# Substitutions in a nanobody against a Methylophaga peptidase C39 domain

Target sequence: MNSQSNYWAIVQEETTGCGIAACANLAQISYAEAKQLANSLGIYAEDKRLWSETAHIRQLLSALNIAASKKQTAFDSWDKLPEKALIALKWREKSGNAFWHWAVFIRQGNDAIVIDSAQRLKSPIRTDFGRMKPKWFIEVE

Starting nanobody (VHH): EVQLVESGGGVVQPGGSLRLSCVASRIDVSQSNMAWYRQTPGNQRDWLATILITGKLLYADSVKGRFTVSRDNAKNTVYLQMNSLRPEDTALYYCRDSINQYWGQGTLVTVSS

Co-folded model of the target and the binder:
Amino acid sequence: MNSQSNYWAIVQEETTGCGIAACANLAQISYAEAKQLANSLGIYAEDKRLWSETAHIRQLLSALNIAASKKQTAFDSWDKLPEKALIALKWREKSGNAFWHWAVFIRQGNDAIVIDSAQRLKSPIRTDFGRMKPKWFIEVE
Amino acid sequence: EVQLVESGGGVVQPGGSLRLSCVASRIDVSQSNMAWYRQTPGNQRDWLATILITGKLLYADSVKGRFTVSRDNAKNTVYLQMNSLRPEDTALYYCRDSINQYWGQGTLVTVSS
């Protein structure tokens, strides 16, 4: 791709669907397509494990033929992120458990965006990097 | 540069069948997620069927059991076999290369009694 970010960003169509939408954005398929694939694997948006563990999103990525690093890497700075990554936003801990919001980081040349599928945002394409506090990321290919 | 050219649309009576073709150039259909969509005036494009790069087939509930997506890698072509057509299937049908984000120009299907 010749250095311009493409603007087809998928908004989640279920309240807790950010993990499914993140995979849809990485595969550049619709939310409906990603949801049908996920559901066929027993992965549902309302399952809390989708945003409190990584196993479901990794299974969905594998079914989409998207390679993902086995390693979660602590976030340091935006400049050090790989060209594509899943990022954990809105990190929260409750009763010894962690929860987060999935989003996708994409770098194309000198331009970078976060695709945040949350329904209440005015735009799913975010560049307000100072407001986003990722906890960690997973590199994807 | 990349082109997706749909064909096979036409006028058919309810209960009839059509096969749509999408011939791709400058991309390999086996290396992308290839999808069919349709659009009626004043509405957004509706997803119908997809053949994933892995070969997995996905169908919208509205067409499951009636439509079949397939591809022929030697001809670099994706097909949509549409059976048991209904008046509500009348639409402009589009092929999409999801990974490279290309759309075809569309082929019109009219199902009329």
């Amino acid at each position: 791709m010749n250095s311009q970010s493409n603007y087809w960003a998928i908004v989640q169509e279920e309240t807790t669907g950010c993990g499914i939408a993140a995979c849809a954005n990485l595969a550049q398929i619709s939310y409906a397509e990603a949801k049908q694939l996920a559901n066929s694997l027993g992965i549902y948006a309302e399952d809390k494990r989708l945003w409190s563990e990584t196993a479901h999103i990794r299974q969905l990525l594998s079914a989409l033929n998207i390679a993902a690093s086995k390693k979660q890497t602590a976030f340091d700075s935006w400049d050090k992120l790989p060209e594509k990554a899943l990022i954990a936003l809105k990190w929260r801990e409750k009763s010894g458990n962690a929860f987060w919001h999935w989003a996708v980081f994409i770098r194309q040349g000198n331009d970078a965006i976060v695709i945040d599928s949350a329904q209440r945002l005015k735009s799913p394409i975010r560049t307000d990097f100072g407001r986003m506090k990722p906890k960690w990321f997973i590199e994807v290919e | 540069e990349v082109q997706l050219v749909e064909s096979g649309g036409g006028v058919v009576q309810p209960g009839g069948s059509l096969r749509l073709s999408c011939v791709a150039s400058r991309i390999d259909v086996s290396q992308s997620n290839m999808a069919w969509y349709r659009q009626t005036p004043g509405n957004q494009r509706d997803w119908l069927a997809t053949i994933l790069i892995t070969g997995k087939l996905l169908y919208a509930d509205s067409v499951k059991g009636r439509f079949t997506v397939s591809r022929d890698n030697a001809k670099n072509t994706v097909y949509l076999q549409m059976n048991s057509l209904r008046p509500e299937d009348t639409a402009l049908y589009y092929c999409r290369d999801s990974i490279n984000q290309y759309w075809g120009q569309g082929t019109l299907v009219t199902v009329s009694s």

The target is a peptidase C39 domain-containing protein from Methylophaga. The site is largely helical, including target Q36, L37, A32, E33 and L64, with loops contributing N6, W8, Q28, I29 and N65. Residues are numbered sequentially along each chain, without an antibody numbering scheme.

All structures and binding effects here, however plausible, are computed rather than measured. Each design is made from and compared with the reference, the best design so far.

## N to I at position 33

Binder N33, in CDR1, rests against target I29. With isoleucine here, the modelled complex seems more loosely bound, and the starting nanobody remains the reference. No reliable pose emerges to show why.

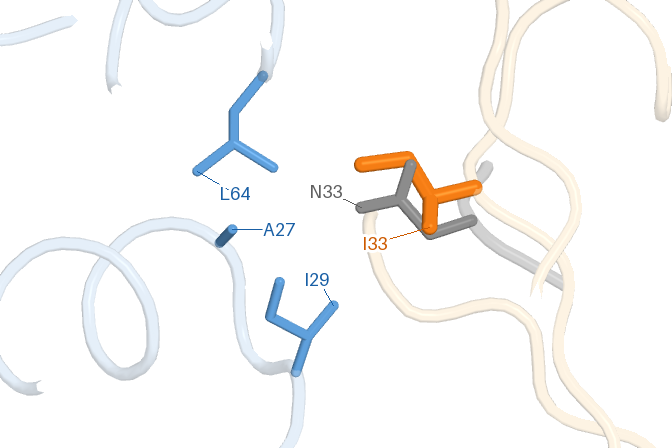
N to I at position 33, with the old side chain gray, the new one orange, and target A27, I29 and L64 blue. Here and below, any dashes link polar atoms that lie close in one sampled model; the text follows the consensus of the predictions, so the two can differ.

## D to L at position 28 and N to I at position 33

This design pairs the same substitution with leucine in place of binder D28, a CDR1 residue with no stable target contact. When both are made, predicted binding goes up, and the pair is carried forward.

Binder I33 grazes target A27, I29 and L64, while L28 finds no lasting partner. Binder W47 and Q101 gain packing, and several CDR2 contacts are lost. Since I33 alone is unfavorable, L28 appears to help in this pairing, perhaps by altering the loop's shape.

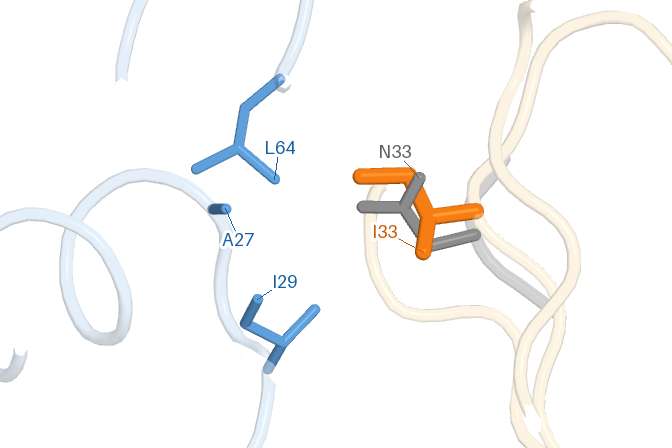
N to I at position 33, beside target A27, I29 and L64.

## R to K at position 96

Binder R96, in CDR3, lies against target W8 and hydrogen-bonds to the backbone of target Q28. Computed against the reference, lysine is strongly negative for binding and is dropped.

The design has no dependable pose. Lysine keeps the charge, so the site probably relies on arginine's flat guanidinium group, which can both cover an aromatic ring and donate hydrogen bonds.

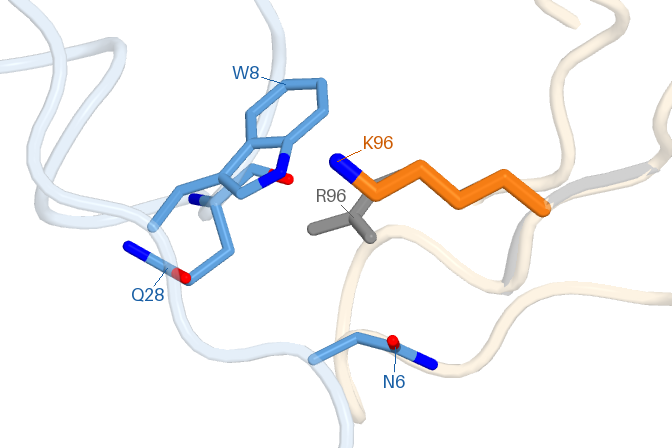
R to K at position 96, overlaid on the reference pose with target N6, W8 and Q28.

## I to F at position 33 and Y to S at position 59

Binder I33 lightly contacts target A27, I29 and L64, and Y59 in CDR2 makes a backbone hydrogen bond to target Q36. Phenylalanine and serine together give a much looser predicted hold, and neither is kept.

No clear binding mode remains. The new ring may crowd the interface, or losing tyrosine may unsettle CDR2, but the effects cannot be separated.

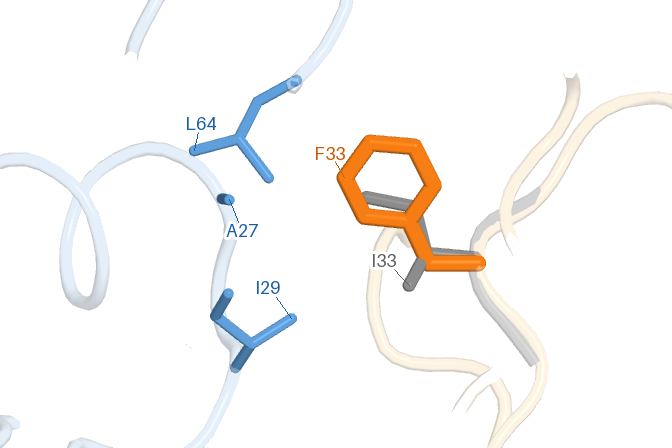
I to F at position 33, overlaid on the reference pose with target A27, I29 and L64.

## S to Q at position 98

Binder S98, in CDR3, brushes target A27, Q28 and I29. With glutamine, the predicted complex seems more loosely bound, so serine stays.

The nanobody docks differently, with its Q98 hydrogen-bonding to target T127 and the backbone of target I125. The longer side chain may fit poorly at the original site.

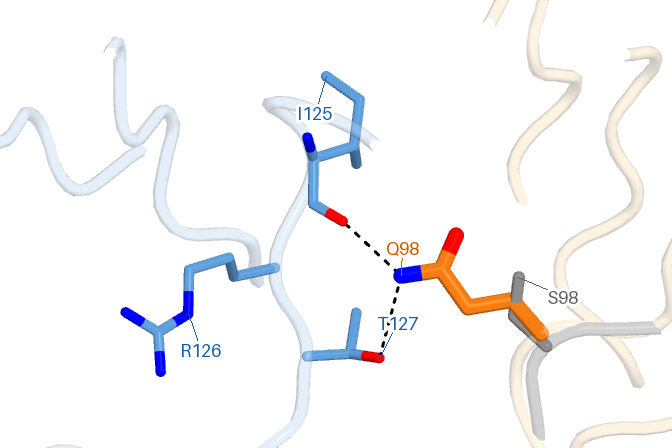
S to Q at position 98, with the reference binder overlaid on the new pose near target I125, R126 and T127.

## I to R at position 99

Binder I99, in CDR3, has no consistent contact with the target. If it becomes arginine, predicted binding goes up, and this design becomes the reference.

R99 also lacks a steady partner in this model, so contacts do not explain the gain. A charged side chain may suit an exposed loop position better than a hydrophobic one.

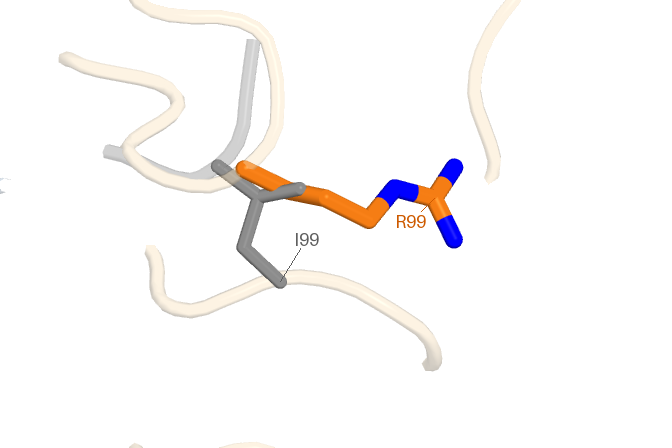
I to R at position 99, with no target residue near enough to draw.

## Y to F at position 59

Binder Y59 bonds to target Q36 through its backbone, and phenylalanine removes only the side-chain hydroxyl. The computed outcome is strongly negative for binding, and tyrosine is retained.

The nanobody cannot be placed with confidence. Phenylalanine could make the same backbone bond, so that contact does not account for the loss. The hydroxyl may instead support the nanobody's own structure.

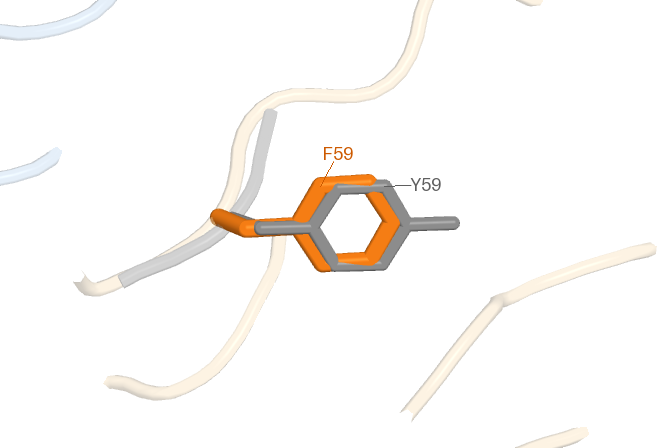
Y to F at position 59, overlaid on the reference pose, with no target residue close enough to show.

## R to Q at position 96

Glutamine replaces the binder arginine that bridges target W8 and the Q28 backbone. The predicted hold is far looser, and the reference stands.

As with lysine, no convincing pose forms. Glutamine can donate hydrogen bonds but is shorter and neutral, which again suggests a need for arginine's combination of reach, shape and charge.

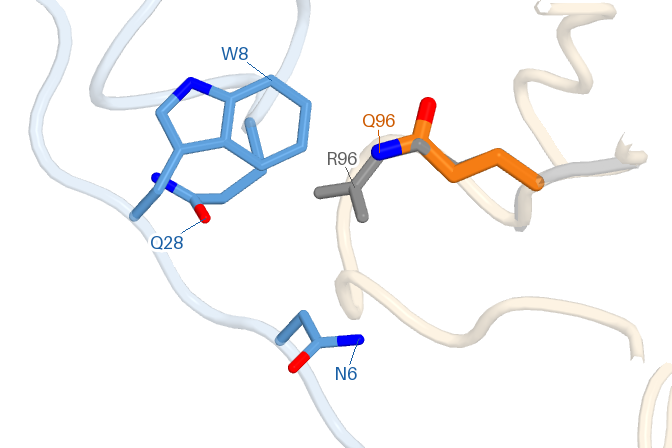
R to Q at position 96, overlaid on the reference pose with target N6, W8 and Q28.

## T to L at position 54

Binder T54, in CDR2, just reaches target N65. With leucine, the modelled complex seems about as tightly bound, and the substitution is not adopted.

Binder L54 sits more fully against target N65, while binder T50 and L52 regain packing with target E33 and L64, respectively. Covering a polar asparagine with a hydrophobic group probably offers little benefit.

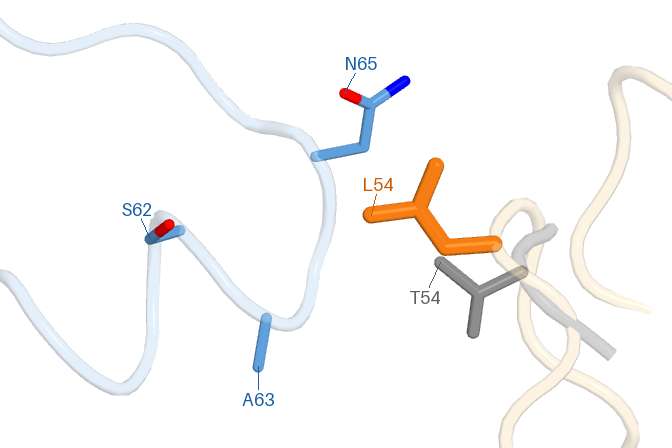
T to L at position 54, beside target S62, A63 and N65.

## K to E at position 56

Binder K56, in CDR2, lies along target L37. When glutamate reverses its charge, predicted binding goes up, and the substitution joins the reference.

Binder E56 only skims target L37 and S40. Elsewhere, binder T50 and L58 close onto target E33, and binder R99 hydrogen-bonds to the target N65 backbone, while binder I33 and W47 lose packing with target I29 and Q36. The benefit may come from this resettling or from the altered charge.

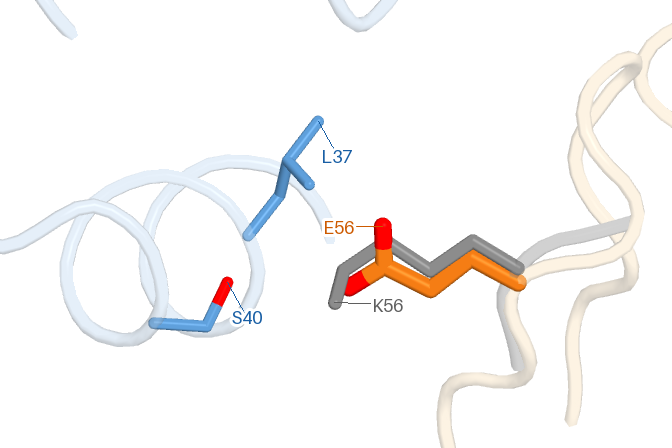
K to E at position 56, beside target L37 and S40.

## E to I at position 56

Isoleucine replaces binder E56 at the edge of target L37 and S40. Against the reference, the computed effect is strongly negative for binding, so glutamate stays.

The pose changes, bringing binder I56 against target Y7 and Q108. Both lysine and glutamate support the original pose, suggesting that it suits a flexible, polar side chain here better than a branched, hydrophobic one.

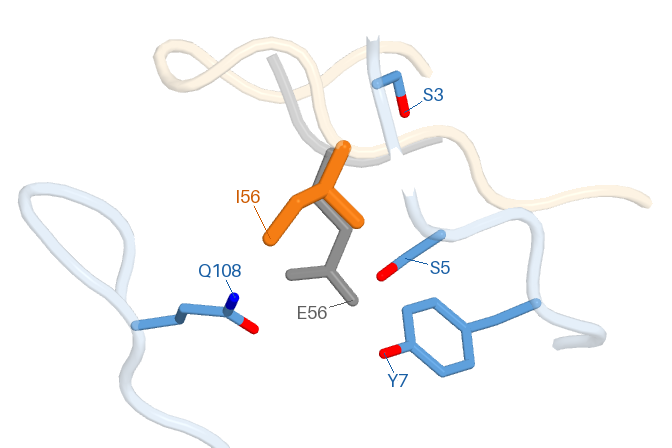
E to I at position 56, with the reference binder overlaid on the new pose near target S3, S5, Y7 and Q108.

## L to Y at position 58 and R to V at position 96

Binder L58, in CDR2, nestles among target E33, Q36 and L37, while R96 engages target W8 and Q28. Changing them to tyrosine and valine leaves the predicted hold much looser, and both are discarded.

In a different pose, binder Y58 meets target Y7, A9, I113, I115 and I125 and hydrogen-bonds to target Q108, while V96 has no stable contact. Losing arginine could suffice to explain the decline, so tyrosine's own effect is unknown.

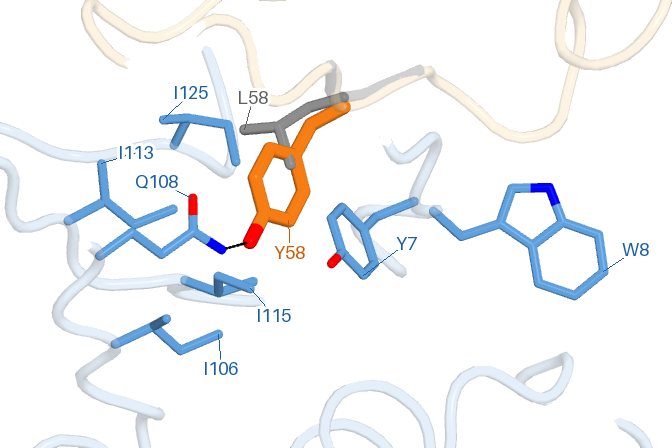
L to Y at position 58, with the reference binder overlaid on the new pose near target Y7, Q108, I113, I115 and I125.

## I to S at position 53 and R to W at position 96

Binder I53, in CDR2, leans on target N65, and R96 contacts target W8 and Q28. With serine and tryptophan, the computed complex seems far more loosely bound, and the reference is unchanged.

No trustworthy pose results. This fits the other replacements of R96, although the smaller side chain at position 53 may contribute.

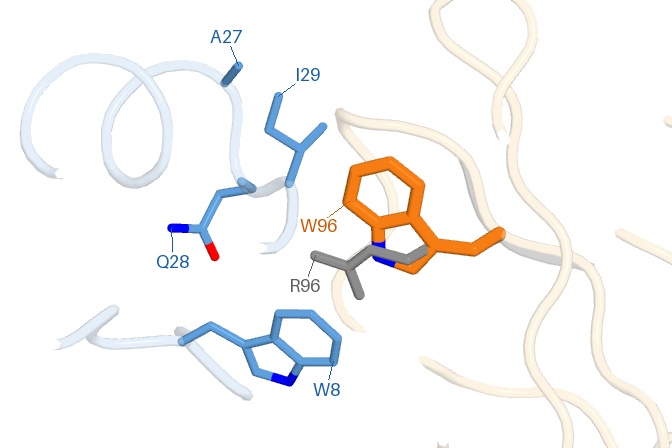
R to W at position 96, overlaid on the reference pose with target W8, A27, Q28 and I29.

## L to G at position 57

Binder L57, in CDR2, makes only glancing contact with target Q36. If it becomes glycine, predicted binding goes down sharply, so leucine is kept.

G57 has no persistent target contact. Binder W47 and Q101 gain packing, but binder Y37, L58 and R99 lose contacts with target W8, E33 and N65, respectively. Glycine's flexibility may disturb the segment that positions L58 and Y59.

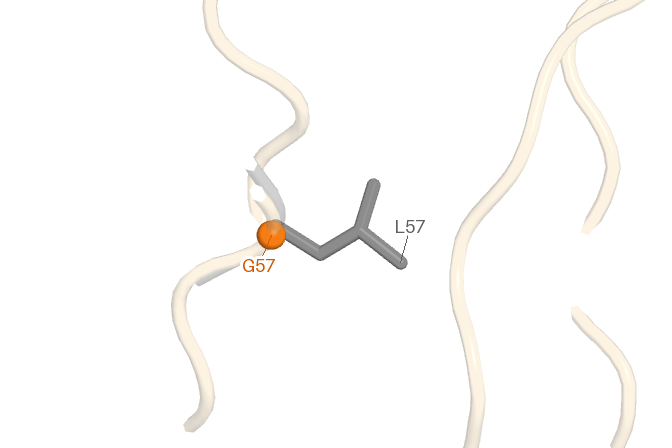
L to G at position 57, with no target residue near enough to draw.

## E to K at position 56 and L to I at position 58

Lysine returns in place of binder E56, near target L37 and S40, and isoleucine replaces binder L58 against target E33, Q36 and L37. The expected hold is far looser, and neither substitution is retained.

The model settles on no reliable pose. Because an earlier reference differs only in having L58, isoleucine is the likely cause, perhaps because branching nearer the backbone fits the target helix poorly.

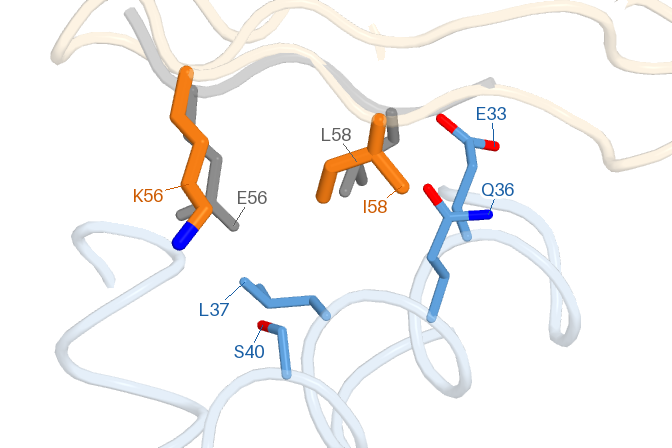
L to I at position 58 and E to K at position 56, overlaid on the reference pose with target E33, Q36, L37 and S40.

## The final design and what the target favors

The best design overall carries D to L at position 28, N to I at position 33, K to E at position 56 and I to R at position 99. Its predicted binding is far better than the starting nanobody's, and its interface is modelled with confidence.

Final sequence: EVQLVESGGGVVQPGGSLRLSCVASRILVSQSIMAWYRQTPGNQRDWLATILITGELLYADSVKGRFTVSRDNAKNTVYLQMNSLRPEDTALYYCRDSRNQYWGQGTLVTVSS

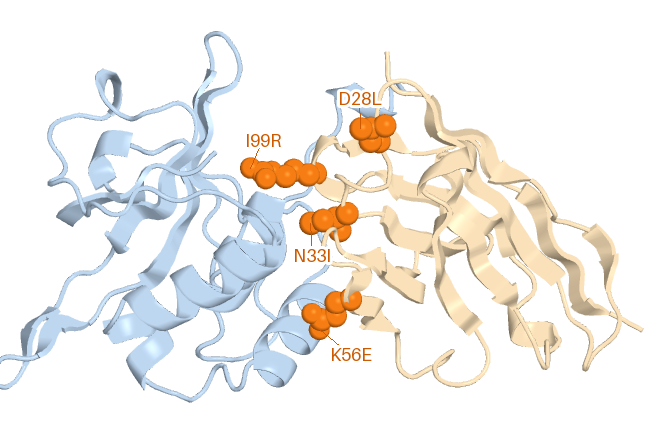
The final complex, with the target pale blue, the binder pale orange and the substituted side chains as orange spheres.

The predictions favor a binder that grips both target W8 and the helix bearing target E33, Q36 and L37. Binder R96 and the framework aromatics Y37 and W103 surround W8, with R96 also bonding to the target Q28 backbone. On the helix, binder Y37, W47 and T50 hydrogen-bond to E33, L52 and L58 supply hydrophobic packing, and the Y59 backbone bonds to Q36. Around these patches, binder I53 meets target N65, and binder Q101 meets target Y7 and Q28. Binder R99 bonds to the target backbone at N65 and E141, despite the like charge of target K84 nearby.

Among the binder side chains tried, the predictions favor arginine at 96 and 99, leucine at 57 and 58, tyrosine at 59, glutamate at 56, a small serine at 98, and isoleucine at 33 when paired with leucine at 28. They argue against replacing R96, even with lysine, removing the Y59 hydroxyl, placing glycine at 57, or introducing isoleucine at 56 or 58.